Antibody replacements against a peptidase inhibitor family I36 protein

The target is a peptidase inhibitor family I36 protein from Streptomycetaceae, or possibly one domain of it.

Target sequence: MALASALLGGAFVTPAAAADPNTCPSGKVCGWSGANRTGTRTVHSVTPGCYPITSARSVSNQTSYRIEFWHITTGCGAGTRLLTLQPHTYSDNTRSTATGIAVYAR

Starting antibody Fv, numbered sequentially along each chain: VH: QVQLVQSGAEVKKPGSSVKVSCKASGGTLDIFIVSWVRQAPGQGLEWMGGIILILDTTNYAQKFQGRVTITADESTSTAYMELSSLRSEDTAVYYCARSSYLFSSSSSSNYYGMQIWGQGTTVTVSS VL: QSALTQPASVSASPGQSITISCTGTSSDIGKKGSVSWYQQHPGKAPKLLIFDVSKRRSGVSHRFSGSKSGNTASLTISGLQAEDEADYYCSSTFRNVISVFGTGTKVTVL

Computed backbone of the complex, before any changes:
Amino acid sequence: MALASALLGGAFVTPAAAADPNTCPSGKVCGWSGANRTGTRTVHSVTPGCYPITSARSVSNQTSYRIEFWHITTGCGAGTRLLTLQPHTYSDNTRSTATGIAVYAR
Amino acid sequence: QVQLVQSGAEVKKPGSSVKVSCKASGGTLDIFIVSWVRQAPGQGLEWMGGIILILDTTNYAQKFQGRVTITADESTSTAYMELSSLRSEDTAVYYCARSSYLFSSSSSSNYYGMQIWGQGTTVTVSS
Amino acid sequence: QSALTQPASVSASPGQSITISCTGTSSDIGKKGSVSWYQQHPGKAPKLLIFDVSKRRSGVSHRFSGSKSGNTASLTISGLQAEDEADYYCSSTFRNVISVFGTGTKVTVL
Repeated sequence: MALASALLGGAFVTPAAAADPNTCPSGKVCGWSGANRTGTRTVHSVTPGCYPITSARSVSNQTSYRIEFWHITTGCGAGTRLLTLQPHTYSDNTRSTATGIAVYAR
Repeated sequence: QVQLVQSGAEVKKPGSSVKVSCKASGGTLDIFIVSWVRQAPGQGLEWMGGIILILDTTNYAQKFQGRVTITADESTSTAYMELSSLRSEDTAVYYCARSSYLFSSSSSSNYYGMQIWGQGTTVTVSS
Repeated sequence: QSALTQPASVSASPGQSITISCTGTSSDIGKKGSVSWYQQHPGKAPKLLIFDVSKRRSGVSHRFSGSKSGNTASLTISGLQAEDEADYYCSSTFRNVISVFGTGTKVTVL
């Protein structure tokens, strides 16, 4: 993970993943076709469960849920888990193409 | 590769309870559905209930409502089924099984069946 | 709620084809629910063969096929082999992943 600075709430905070309200709307999950939140952005409204998403190379979780990002084959758990994002965090590189998410109630 | 390992056989008296465990080895349970299915001697498969860990929800067959409790511990990748007020007709092999699923905006079904089964736990209820 | 109805037994000679019916209602099989088929050899846990009506699990022989019409699902086993002698169960699964199994069919290879 690249060093990311928090842009809201005061001083720069490196290594911690920061909230991303400026590039992904509050309460939403976003994916971008390119790394570093570049290319086409897709915005998702989610509830707990396992869902397909538009292919993404960078992602943002601006929800209150813990979310796993997957490259899925026949559902969550089938394929490769790429990363887990805690609430209000993002990743500039999913390393592989994210095509599904698992959204946790707790 | 992934295995569901269940707790050992139990002999119980009528009126007591049994709690069977189901531990995932080489994988997890948290994004899956864990179902409990029993089979009395010489009888067919009977769905008892299931837990969807990521939704934090449980569902029970009406026949067992009030007597069965299904829980899970995400940190140990273990699901549990407890059946209370045991009777002789509860003598059976109890299986856990894991299923994947995918919620989709399309109209197609996204349930992939009970793909991985535990070895079964024999519960004998006798006086 | 009620178990899905299957024939109690079916028998045929090696090389023949058999079809096992699984009859429910418009509330389960007749709905857009998922239908699965399981094989169980004596003393063993069930093994998933078919899910979502007609999709074979990876590694399952193409001799097994599934279909559905109205309130009845069907499993066909072509080119019957001795190892196919087992019990077979259908299952219907709904929203909230509530499942019901069929009554089971014993297949005997003559």

All structures and outcomes here are computed rather than measured, and real binding may differ.

The first step, heavy-chain I54→R in CDR-H2, is expected to reduce affinity. The isoleucine lies against target G49, A102, V103 and Y104 and shares a backbone hydrogen bond with A105. The arginine variant cannot be placed reliably, perhaps because this largely nonpolar patch accommodates a long, charged side chain poorly. The starting design remains the template, the best design so far, on which each step builds.

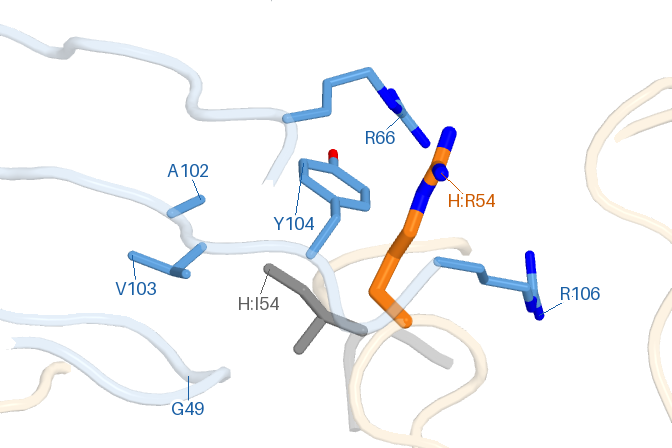
Heavy-chain I54→R overlaid on the earlier pose, with the old side chain gray, the new one orange, and target residues including G49, A102, V103 and Y104 blue. Here and below, any dashes link polar atoms that lie close in one sampled model; the description keeps to bonds found in a majority of the models.

Combining heavy-chain D56→L in CDR-H2 with S100→P in CDR-H3 leaves predicted binding about the same. Leucine trades a salt bridge to target R106 for packing against A105 and R106, while proline only grazes target C76. Heavy-chain D30 and I31 lose interactions with target Y104, so gains and losses may cancel. Neither replacement is kept.

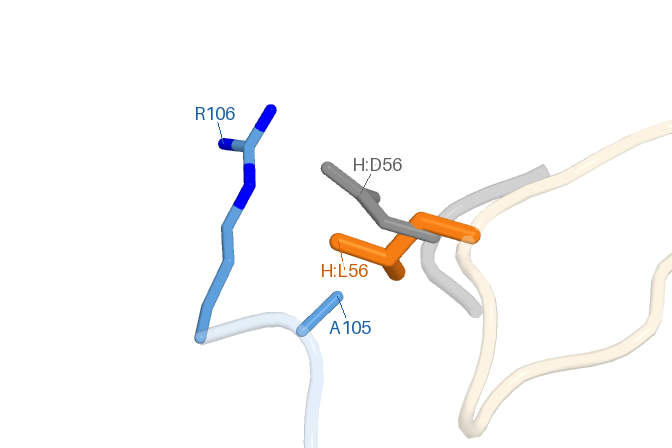
Heavy-chain D56→L beside target A105 and R106.

With heavy-chain L55→R in CDR-H2, the modelled interface improves. Leucine simply rests against target P48, whereas arginine keeps that contact and hydrogen-bonds to the P48 backbone and to target Y51. Its aliphatic stem probably stands in for leucine while its polar tip reaches nearby acceptors. This variant becomes the template.

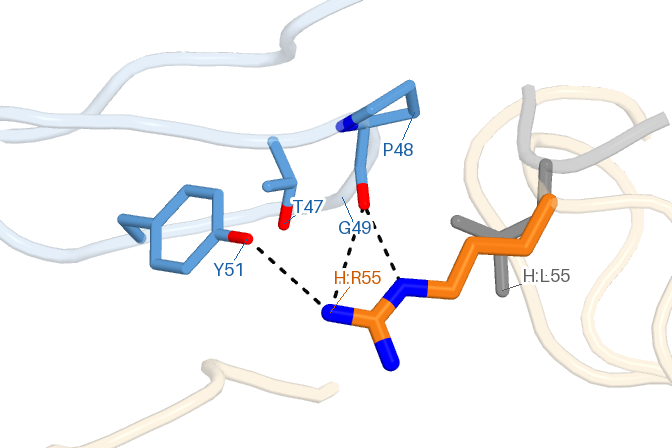
Heavy-chain L55→R with target T47, P48, G49 and Y51.

Heavy-chain F32→I in CDR-H1, together with F103→Y in CDR-H3, gives a poorer predicted binder. Packing against target G77 fades to a glancing contact at position 32. The new tyrosine retains the backbone bond to target C50 and the contact with Y51 but loses G49. Either change could be responsible, and both are dropped.

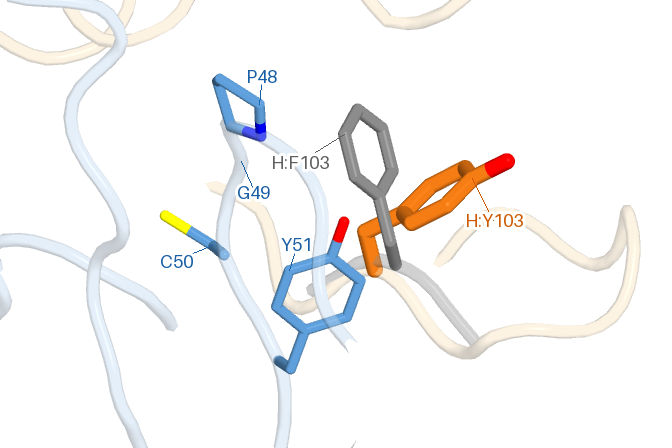
Heavy-chain F103→Y with target P48, G49, C50 and Y51.

The next step, heavy-chain L29→E in CDR-H1, makes the design far less likely to bind, by the model. Neither residue touches the target consistently, yet the pose shifts. Heavy-chain I31 leaves target C76 and Y104, and heavy-chain R55 loses its bond to target P48. The leucine may support the loop from within, a role ill suited to a charge. The template stands.

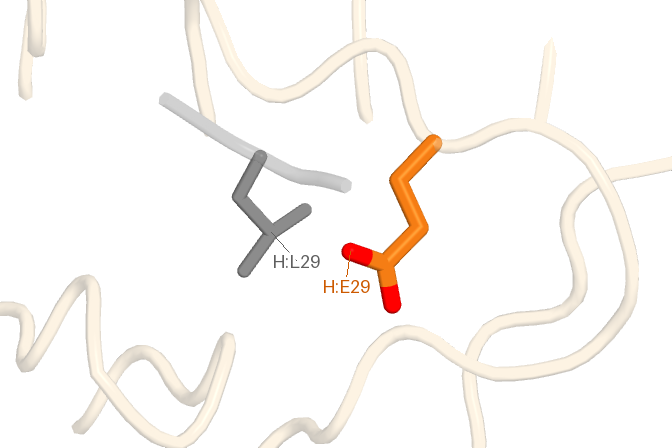
Heavy-chain L29→E, with the old binder superimposed on the new pose and no target residue near enough to draw.

After heavy-chain I31→W in CDR-H1, the modelled interface deteriorates sharply. Isoleucine sits among target W70, C76, G77 and Y104. Tryptophan extends to target E68 and R81 and hydrogen-bonds to E68 and Y104, but no longer packs against Y104. The ring may be too bulky for the site despite its extra bonds, and I31 stays.

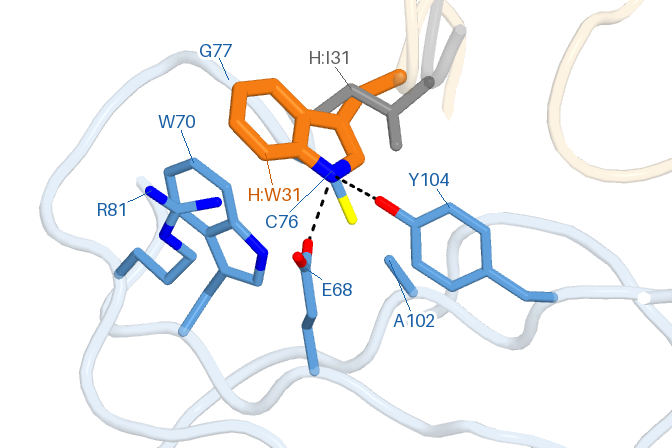
Heavy-chain I31→W among target E68, W70, C76, G77, R81 and Y104.

Heavy-chain F32→Y and S100→E together are about level with the template by the score. Tyrosine preserves the ring contact with target G77. Glutamate exchanges serine's hydrogen bond to the target T74 backbone for bonds to T74 and the G75 backbone. Similar interactions seem to replace the old ones, and the pair is not adopted.

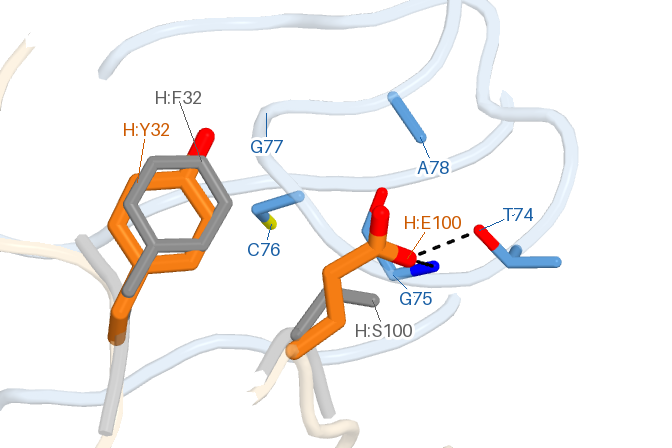
Heavy-chain S100→E and F32→Y along target T74 to A78.

Pairing heavy-chain I31→T with R55→F is expected to reduce affinity greatly. No reliable pose emerges, so the new contacts are unknown. Threonine offers less nonpolar surface to the patch around target W70, and phenylalanine cannot supply arginine's side-chain hydrogen bonds. Either loss may contribute, and the template is unchanged.

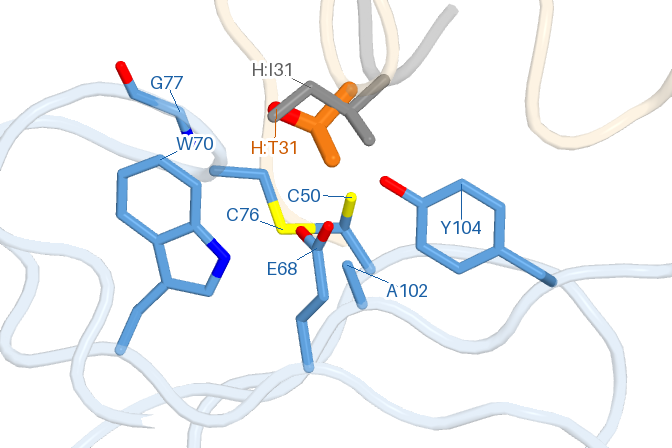
Heavy-chain I31→T with target residues including W70, C76, G77 and Y104.

Heavy-chain L102→F in CDR-H3 is inferior by the score. Leucine fits against target C50, Y51, P52, I72 and G75. Phenylalanine keeps these and adds C76, while the hydrogen bond from heavy-chain S100 moves from target T74 to C76. The larger ring may nudge the loop unfavorably, and leucine is retained.

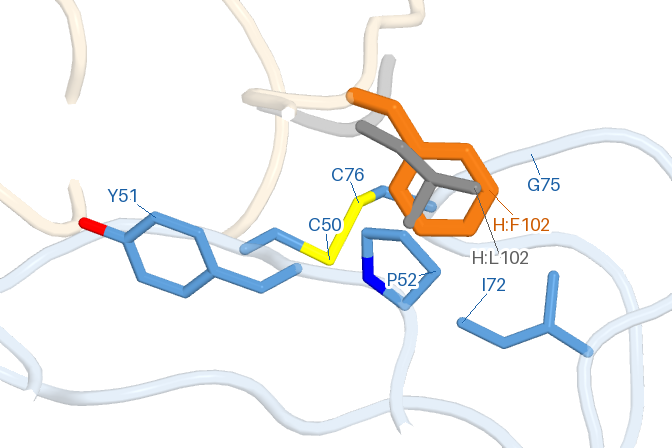
Heavy-chain L102→F with target C50, Y51, P52, I72, G75 and C76.

A step combining heavy-chain F32→L and I54→N yields a poorer predicted binder. Position 32 switches from target G77 to C76 and Y104. Asparagine hydrogen-bonds to the backbones of target G49 and V103, where isoleucine had packed. Those bonds may not repay the lost nonpolar contact, though the two replacements cannot be judged separately. Both are set aside.

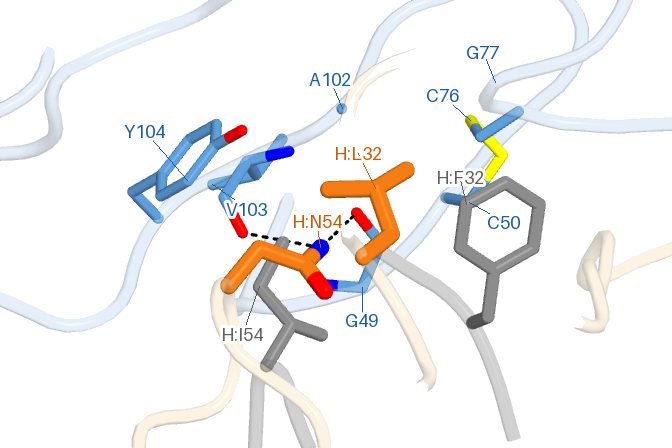
Heavy-chain I54→N and F32→L near target G49, C76, G77, V103 and Y104.

Heavy-chain D30→Y in CDR-H1 has little effect on expected affinity. Both side chains lean on target Y104, suggesting that this contact does not need a negative charge. The template keeps D30.

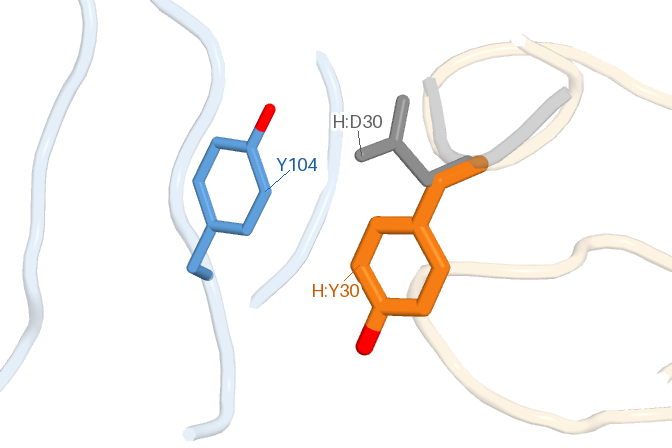
Heavy-chain D30→Y beside target Y104.

With heavy-chain F32→L and L102→I, the design is less likely to bind, by the model. The pose shifts, position 32 loses steady contact, and isoleucine merely brushes target T74 and G75 instead of filling leucine's site. Branching nearer the backbone may fit poorly there, but the missing ring at position 32 could also matter. Neither is carried forward.

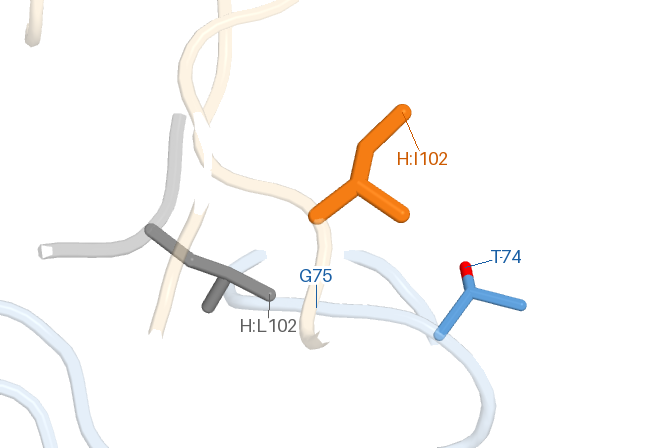
Heavy-chain L102→I near target T74 and G75, with the old binder superimposed on the new pose.

On its own, heavy-chain L102→W is expected to reduce affinity. Tryptophan retains leucine's partners and reaches target C76 and G100, but heavy-chain S100 again loses its bond to target T74. As with phenylalanine, the added bulk may disturb the loop, and the template is unchanged.

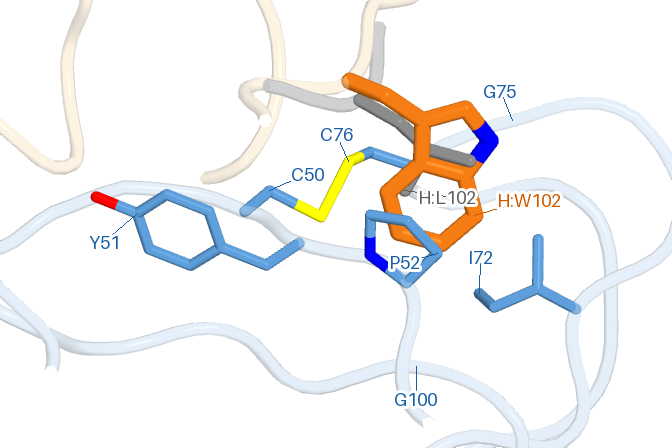
Heavy-chain L102→W with target C50, Y51, P52, I72, C76 and G100.

Heavy-chain Y101→F in CDR-H3 produces a comparable predicted binder. Either ring lies against target C50, so the hydroxyl appears dispensable. Y101 remains in the template.

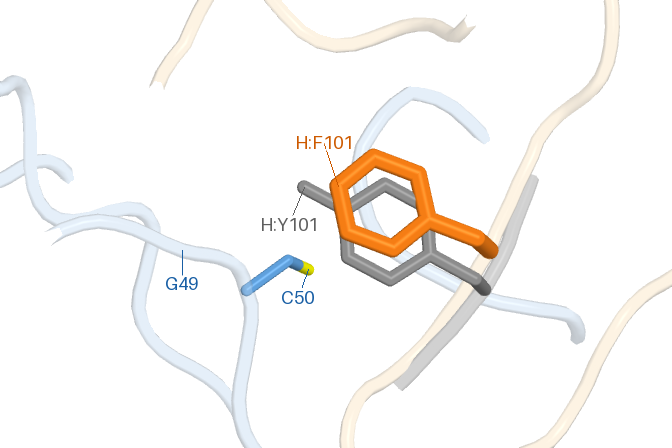
Heavy-chain Y101→F beside target G49 and C50.

Heavy-chain S99→H, also in CDR-H3, makes little difference by the score. Neither residue has a lasting contact with the target, which may explain the tolerance. The replacement is not kept.

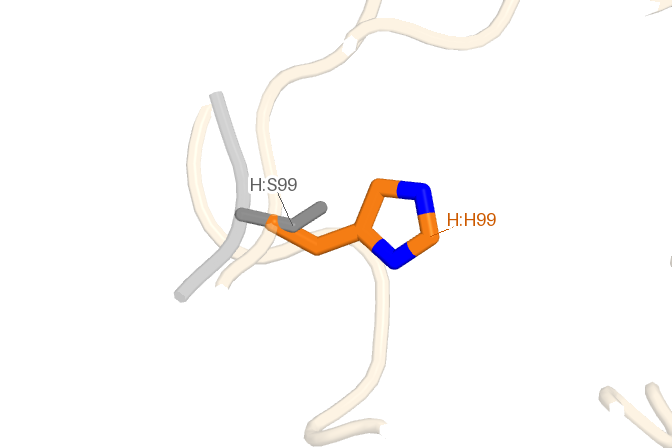
Heavy-chain S99→H, with no target residue near enough to draw.

Heavy-chain D30→F in CDR-H1 and Y112→I in CDR-H3 together are expected to enhance affinity. Their own contacts do not explain this, since position 30 now only skims target Y104 and position 112 lets go of target T74 and G75. Elsewhere, heavy-chain I31 trades target Y104 for A102, heavy-chain Y101 gains target C76, and heavy-chain L102 leaves target C50. The benefit may come from the loops resettling, and neither replacement can be credited alone. Both enter the template.

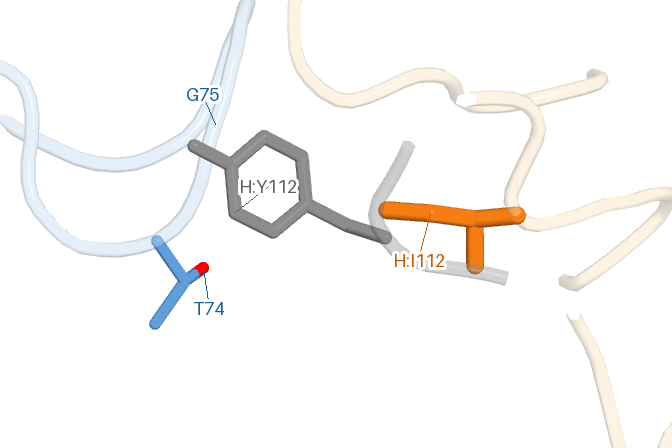
Heavy-chain Y112→I with target T74 and G75.

The best design overall carries heavy-chain D30→F, L55→R and Y112→I. It is a far better predicted binder than the start, with an interface modelled at moderate confidence.

Final sequence: VH: QVQLVQSGAEVKKPGSSVKVSCKASGGTLFIFIVSWVRQAPGQGLEWMGGIILIRDTTNYAQKFQGRVTITADESTSTAYMELSSLRSEDTAVYYCARSSYLFSSSSSSNYIGMQIWGQGTTVTVSS VL: QSALTQPASVSASPGQSITISCTGTSSDIGKKGSVSWYQQHPGKAPKLLIFDVSKRRSGVSHRFSGSKSGNTASLTISGLQAEDEADYYCSSTFRNVISVFGTGTKVTVL

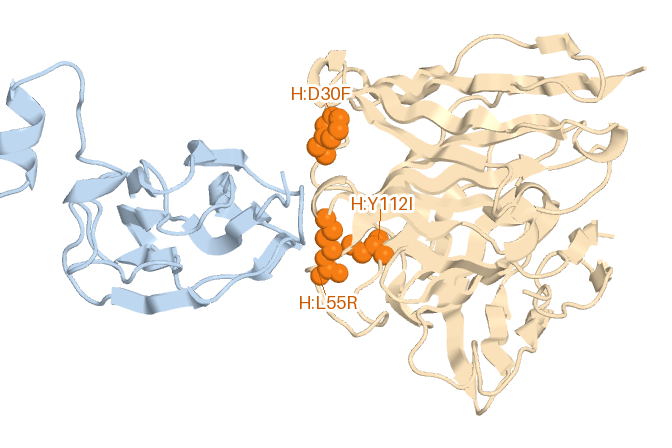
The final complex, with the target pale blue, the binder pale orange and the side chains that differ from the start as orange spheres.

Against this target, the predictions favor an interface carried by the heavy chain. They prefer medium-sized nonpolar side chains at heavy-chain 31, facing target W70 and C76, and at heavy-chain 54, facing target G49 and A102 to Y104. Heavy-chain 55 benefits from arginine, which combines packing with a hydrogen bond to the target P48 backbone. An aromatic ring at heavy-chain 32 seems to suit target G77, though that evidence comes only from paired replacements. Heavy-chain D56 and E74 form salt bridges to target R106 and R66, respectively, although D56 appears replaceable.

The predictions also favor a CDR-H3 that covers target C50, Y51, P52 and I72 with a hydrophobic side chain and pairs with the C50 backbone. Heavy-chain L102 and F103 fill these roles at first. In the final model they pass to heavy-chain F103 and S104, while L102 bonds to the target C76 backbone. The heavy-chain changes to avoid, by the model, are glutamate at 29, tryptophan at 31, arginine at 54 and, at least in the earlier loop arrangement, large aromatic rings at 102. Added contacts alone do not make a better predicted binder.